Client: Which surface of the target does the binder cover?

Consultant: It covers an exposed strand of a bacterial replication terminator protein, along with the neighbouring helix and a loop near the N-terminus. The structures and effects discussed here all come from computation, not experiment.

Client: The target sequence is: MEQKEGISLDTLNQGAAVERFNMALQEVLDNIQDPNTDPKKARQVTLKCTIKPDSDRGVGVVIVDVASKLAPIAPFDVRVFLGRGKDGKGYASEYHPNQPALPGTEVKPDNVYKLNKEVQQQ

The starting binder, a 65-residue minibinder, is: SDKRDEAIVTFSATEERDDDNDREYTVTLTLTITGDVSAEDATEAISAQFDDEFDRVIGSRDEEE

Here is the predicted structure of the unmutated complex.
């Protein structure tokens, strides 16, 4: 086992710095494995170290901050019909492209997306 | 086995002086991960770079005397 002289990441603050880094790294690794994210997008862990020396005594303070940058959950889009009912209230209903109009009928905003009837108020 | 298993470390360092002429050195290390890498390899890479960069910043401070 090597003994390092001076400061190292794995011993700084009795291991707290490396522990914070490892927590952020685990967050990144979990994000890489998340099937809702782009597996090819790069992720980042950032370790920021601020050193404030005291010139009078050769003493200083080190501040460590760790952050991660993840790939976002992939966005989705959905098409909706937008309209206004006879009561004058705006409403929306989801458009289903794989559900075309039935034979002899058509999908119309007025009759397809009024599923927010009073029955569903409960 | 291919280039999808990469961990790349980039870093920057800046120096700031506040109103009281105190010096402040900021070292930022960024580990960028593309593909599947092991946590152990990633930690080893950043630790080696941290040790090198921290020593450089401390040595730069001494040059101001």
């Amino acid at each position: 086992m090597e003994q390092k002289e001076g400061i190292s990441l794995d011993t700084l603050n009795q291991g707290a710095a490396v522990e914070r880094f490892n927590m952020a790294l685990q967050e990144v690794l979990d994000n890489i494995q998340d099937p809702n994210t782009d597996p090819k997008k790069a992720r980042q862990v950032t370790l920021k170290c601020t050193i404030k020396p005291d010139s009078d005594r050769g003493v200083g303070v080190v501040i460590v901050d760790v952050a991660s940058k993840l790939a976002p959950i992939a966005p989705f889009d959905v098409r909706v019909f937008l309209g206004r009912g006879k009561d004058g209230k705006g409403y929306a209903s989801e458009y289903h492209p794989n559900q075309p109009a039935l034979p002899g009928t058509e999908v119309k905003p007025d009759n397809v997306y009024k599923l927010n009837k009073e029955v569903q108020q409960q | 086995s291919d280039k999808r298993d990469e961990a790349i470390v980039t870093f920057s360092a800046t120096e700031e002086r506040d109103d009281d002429n105190d010096r402040e050195y900021t070292v930022t290390l960024t580990l960028t991960i593309t593909g599947d890498v092991s946590a152990e390899d990633a930690t080893e890479a950043i630790s080696a770079q941290f040790d090198d960069e921290f020593d450089r910043v401390i040595g730069s401070r001494d040059e101001e005397e």

How do they meet?

Consultant: The binder's second strand pairs with the target's strand through backbone hydrogen bonds to R43, V45, L47, C49 and I51. The binder's helix lies alongside, covering mostly nonpolar side chains.

Client: True or false: in the first round, A13V would boost predicted affinity.

Consultant: True, predicted affinity goes up, and this becomes the incumbent, the design to beat. Neither residue at this first-strand position keeps contact with the target, and the binder's D51 loses a salt bridge to target K4. The contacts don't explain the gain.

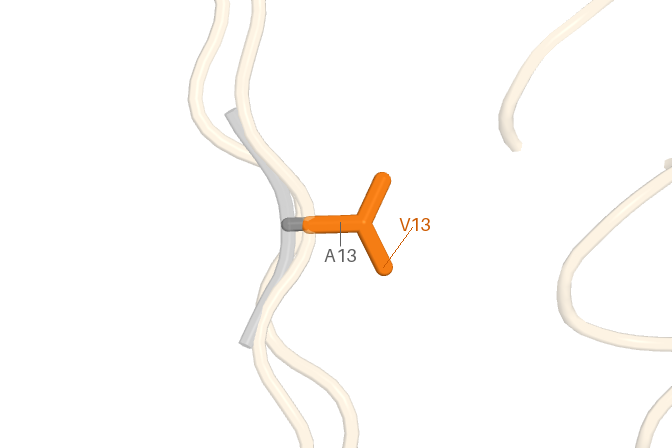
A13V, with no target residue close enough to draw; close-ups show old side chains in gray, new ones in orange and target residues in blue. Each close-up shows one of several predicted models, with close polar atoms joined by dashes; the text goes by what most predictions agree on, which may be fewer bonds.

Client: Is modelled binding worse or better with I33L?

Consultant: Worse, so isoleucine stays. Both residues touch target I32 and hydrogen-bond to the R43 backbone. Isoleucine's beta-branched shape may suit the pairing strand better.

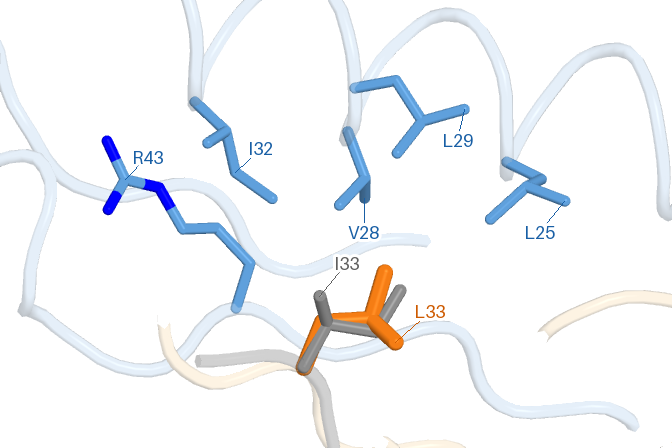
I33L beside target L25, V28, L29, I32 and R43.

Client: In brief, what is the expected effect of V27L?

Consultant: It is expected to enhance binding and joins the incumbent. This second-strand position keeps its backbone bond to target C49 and adds no contact. The longer side chain might fill space better, but that is inference.

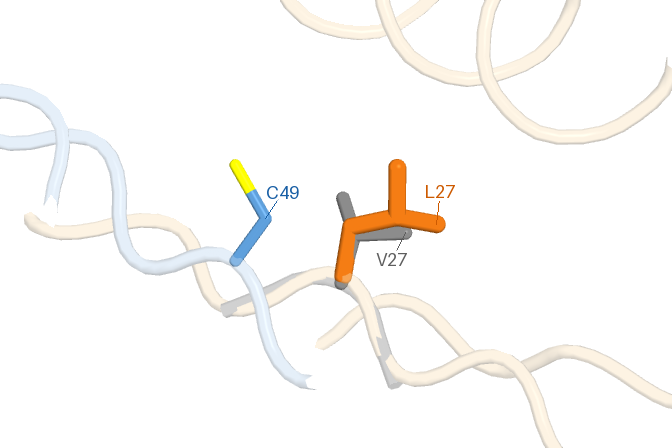
V27L beside target C49.

Client: True or false: E24N would raise computed affinity.

Consultant: False; computed affinity stays about level, and glutamate remains. On the pairing strand, it rests against target T50 and K52, while asparagine reaches only K52. The binder's T26 gains a hydrogen bond to T50, which may compensate.

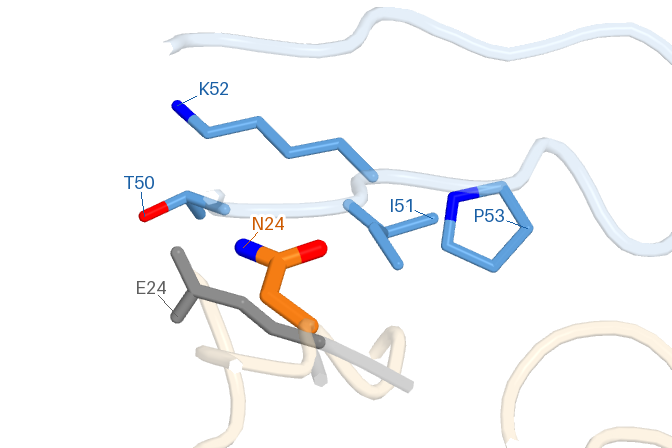
E24N beside target T50, I51, K52 and P53.

Client: Is predicted binding worse or better with L31P?

Consultant: Far worse, and the mutation is dropped. Leucine touches target F21 and bonds to the V45 backbone; with proline, no reliable bound arrangement emerges. Proline lacks an amide hydrogen and bends strands, so it probably disrupts the pairing.

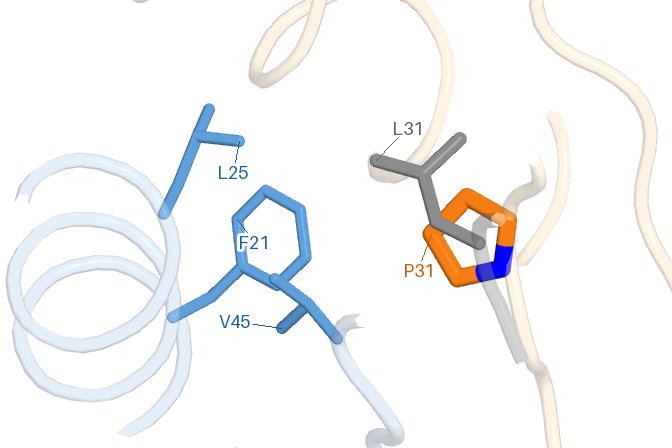
L31P beside target F21, L25 and V45.

Client: What should I expect from I46F?

Consultant: Stronger predicted binding, and a new incumbent. From the binder's helix, isoleucine touches target F21, whereas phenylalanine also reaches L9 and L47. The ring seems to fill this hydrophobic patch, outweighing lost contacts with target L25 and D10 elsewhere.

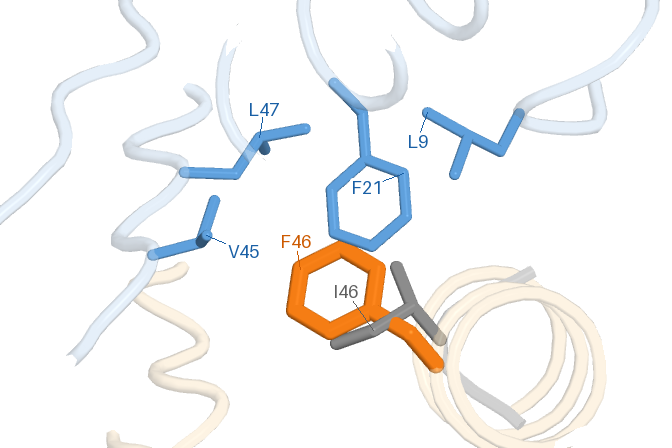
I46F among target L9, F21, V45 and L47.

Client: True or false: T10N would improve predicted affinity.

Consultant: False; the prediction barely moves, so threonine stays. Neither residue at this first-strand position has a lasting contact with the target.

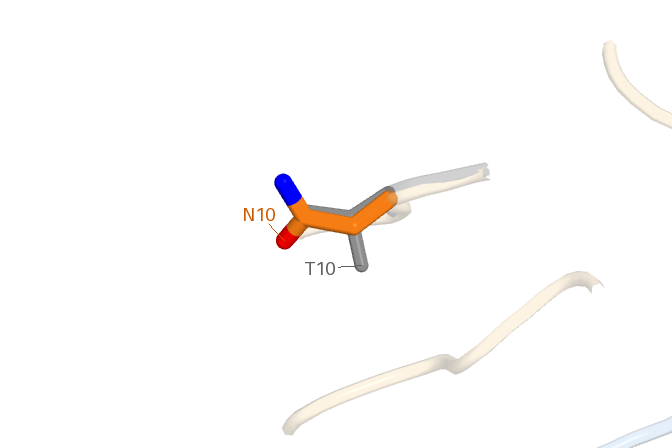
T10N, with no target residue near enough to show.

Client: Is computed binding worse or better with L27I, F46Y and D51R together?

Consultant: Much worse, and none is kept. Binder I27 retains the backbone bond to target C49, and Y46 retains the phenylalanine's partners, though it brings a hydroxyl to nonpolar surroundings. Binder D51 had a salt bridge to K4, contact with S8 and a hydrogen bond to the L9 backbone; arginine merely grazes D10. That loss is a plausible cause, but the round cannot separate the mutations.

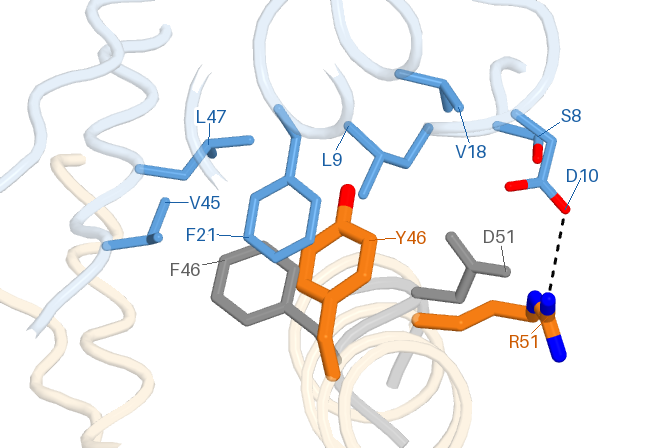
F46Y and D51R near target S8, L9, D10, V18, F21, V45 and L47.

Client: Briefly, what is I33Y expected to do?

Consultant: It is expected to diminish binding, so it is set aside. Tyrosine keeps the contacts with target V28, I32 and the R43 backbone, and adds L29. Since leucine also falls short here, shape seems to matter more than reach.

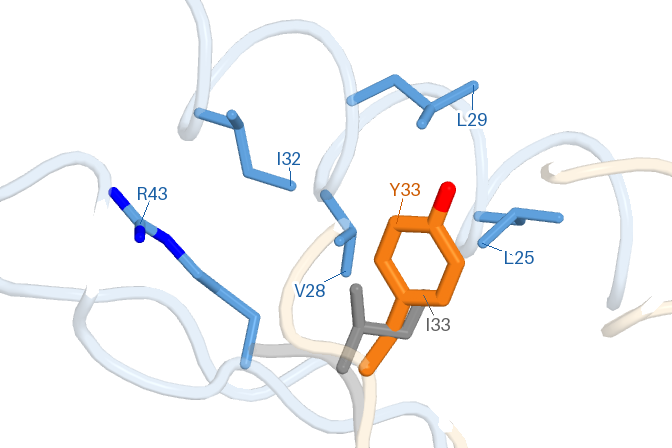
I33Y beside target L25, V28, L29, I32 and R43.

Client: True or false: E24Y, S47K and R61I together would boost modelled affinity.

Consultant: True, modelled affinity rises, and all three enter the incumbent. Tyrosine lies against target T50 and K52, giving up glutamate's salt bridge to K52, while the binder's D18 forms one instead. On the helix, K47 makes a salt bridge with target D10, which serine only brushed. Binder I61 keeps arginine's contact with target P53, offering that ring a nonpolar partner. No single mutation can take the credit.

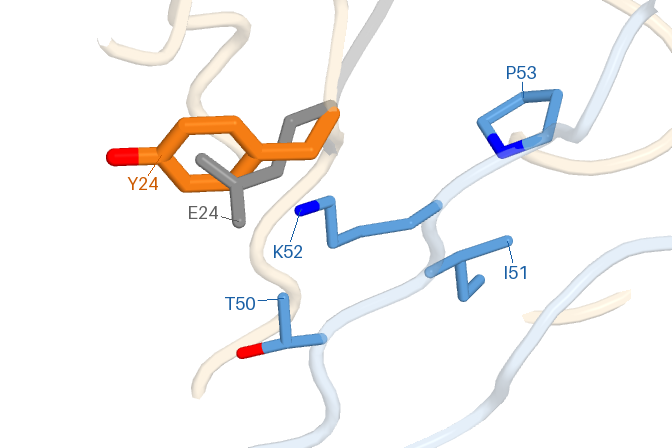
E24Y beside target T50, I51, K52 and P53.

Client: Is predicted binding worse or better with R23G, T28V and G35D?

Consultant: Worse, so the incumbent stands. On the pairing strand, G23 loses arginine's faint contact with target K52, and V28 settles against K48. In the following loop, D35 gains a salt bridge to target K40. Those gains don't explain the decline; glycine might loosen the strand, or the loop might need its glycine.

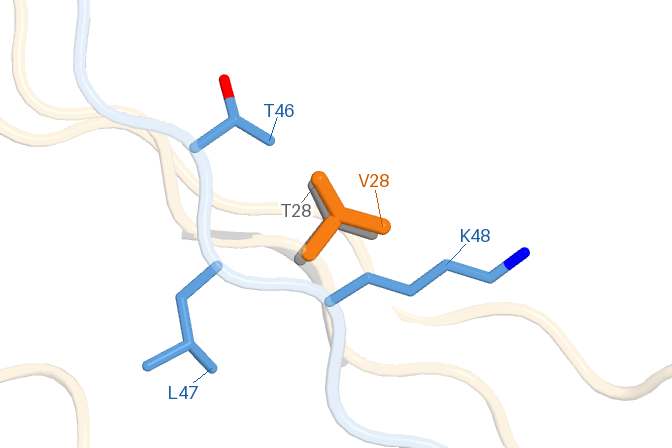
T28V beside target T46, L47 and K48.

Client: What is the expected effect of A39P?

Consultant: Essentially none, and alanine stays. It skims target L25 and L29 from the binder's helix, while proline sits more firmly against L29, apparently to little benefit.

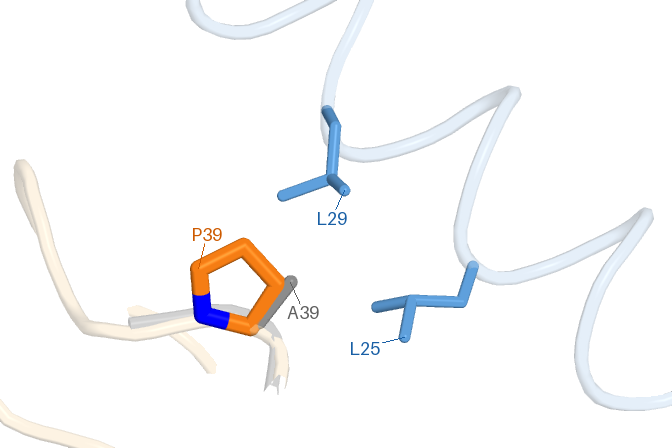
A39P beside target L25 and L29.

Client: True or false: L31T would increase predicted affinity.

Consultant: False; predicted affinity holds about level, and leucine remains. Threonine preserves the contact with target F21 and the backbone bond to V45, and also leans on V45. Set beside proline, this suggests the position chiefly needs an intact strand backbone.

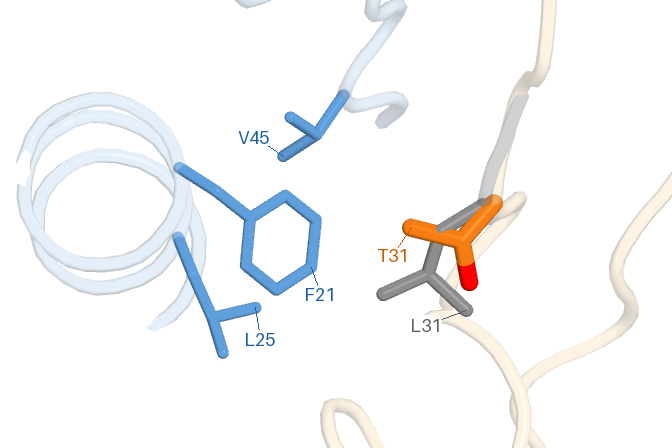
L31T beside target F21, L25 and V45.

Client: Is computed binding worse or better with E64L?

Consultant: Neither; it is about unchanged, and the mutation is not adopted. This position in the binder's tail holds no steady target contact either way.

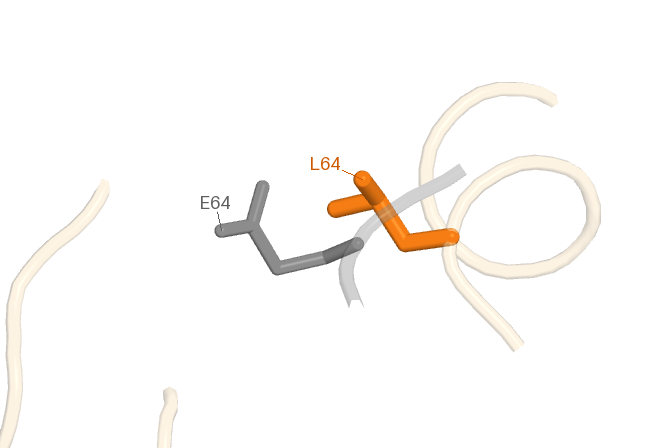
E64L, with no target residue within drawing range.

Client: In short, what should A48E do?

Consultant: It is expected to have no real effect, so alanine is retained. Though on the binder's helix, neither residue engages the target.

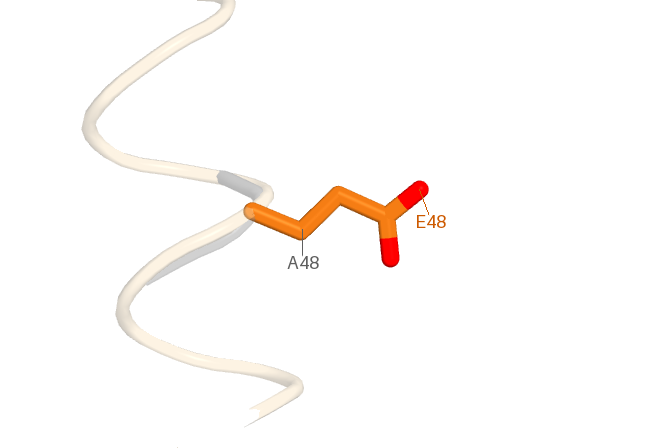
A48E, with no target residue close enough to appear.

Client: True or false: G35F, F50V and I61M together would boost predicted affinity.

Consultant: False; predicted affinity falls sharply, and all are discarded. Binder F50 spans target S8, L9, L47 and C49, but valine reaches only L47. Binder F35 grazes I32 and P39, as glycine did. M61 adds target I51 to its P53 contact, while the binder's F54 and I58 lose I51. A cavity left by the missing ring is the likeliest explanation, though F50V is never tried alone.

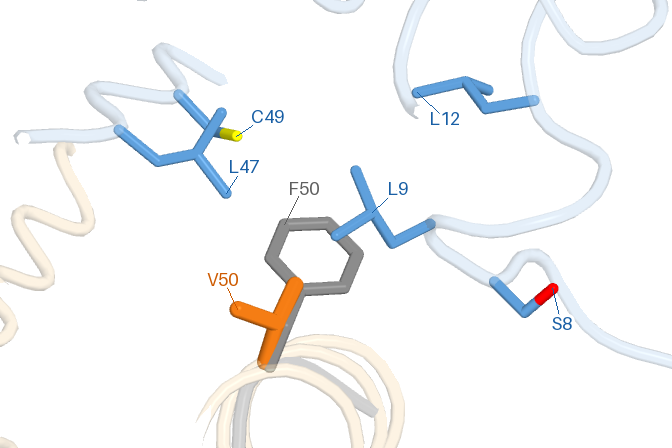
F50V among target S8, L9, L12, L47 and C49.

Client: Is modelled binding worse or better with Y24F?

Consultant: Neither; it is much the same, and tyrosine stays. Both rings lie against target T50 and K52, so the hydroxyl appears dispensable.

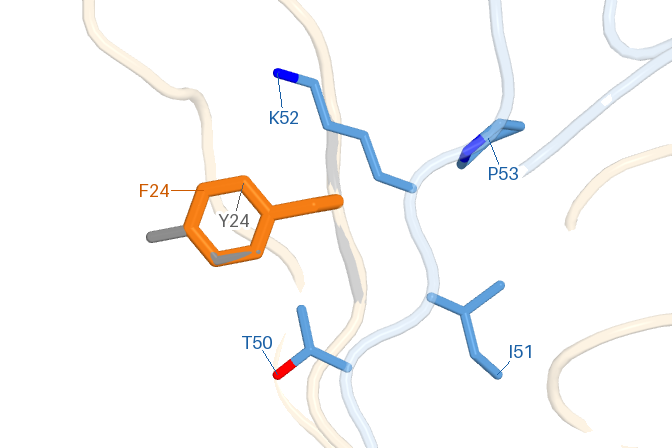
Y24F beside target T50, I51, K52 and P53.

Client: Which design comes out best overall?

Consultant: The one carrying A13V, E24Y, V27L, I46F, S47K and R61I. It is predicted to bind far better than the start, with a confidently modelled interface. Its sequence is: SDKRDEAIVTFSVTEERDDDNDRYYTLTLTLTITGDVSAEDATEAFKAQFDDEFDRVIGSIDEEE

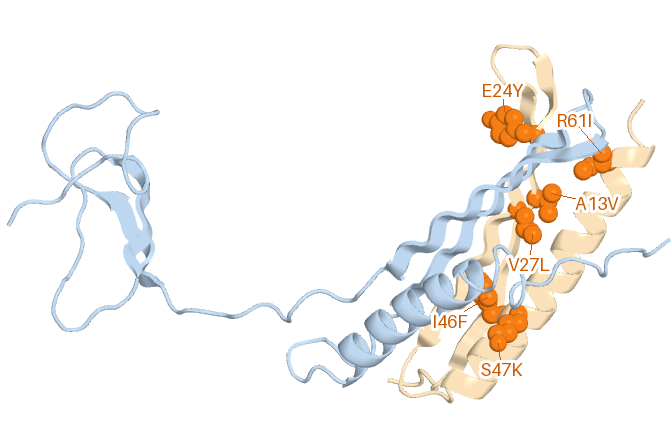
The final complex, with the target pale blue, the binder pale orange and side chains that differ from the start as orange spheres.

Client: So what does this target want from a binder?

Consultant: The predictions favor an unbroken strand, with binder positions 25, 27, 29, 31 and 33 bonding to the target's backbone from I51 to R43. They prefer leucine over valine at 27 and isoleucine at 33, while 31 accepts leucine or threonine. Valine at 13 is also favored, for unclear reasons.

On the binder's helix, they favor large nonpolar side chains: F46 and F50 over the patch around target L9 and L47, then F54, V57 and I58 around target I51. At the edges, the best design has a ring at 24 against target K52 and I61 against P53. It pairs D18 with target K52, K47 with D10, and D51 with the L9 backbone, though none of these is tested alone.

The predictions argue against proline at 31 and leucine or tyrosine at 33. Less certainly, because these come in groups, they warn against shrinking F50 or reversing the charge of D51.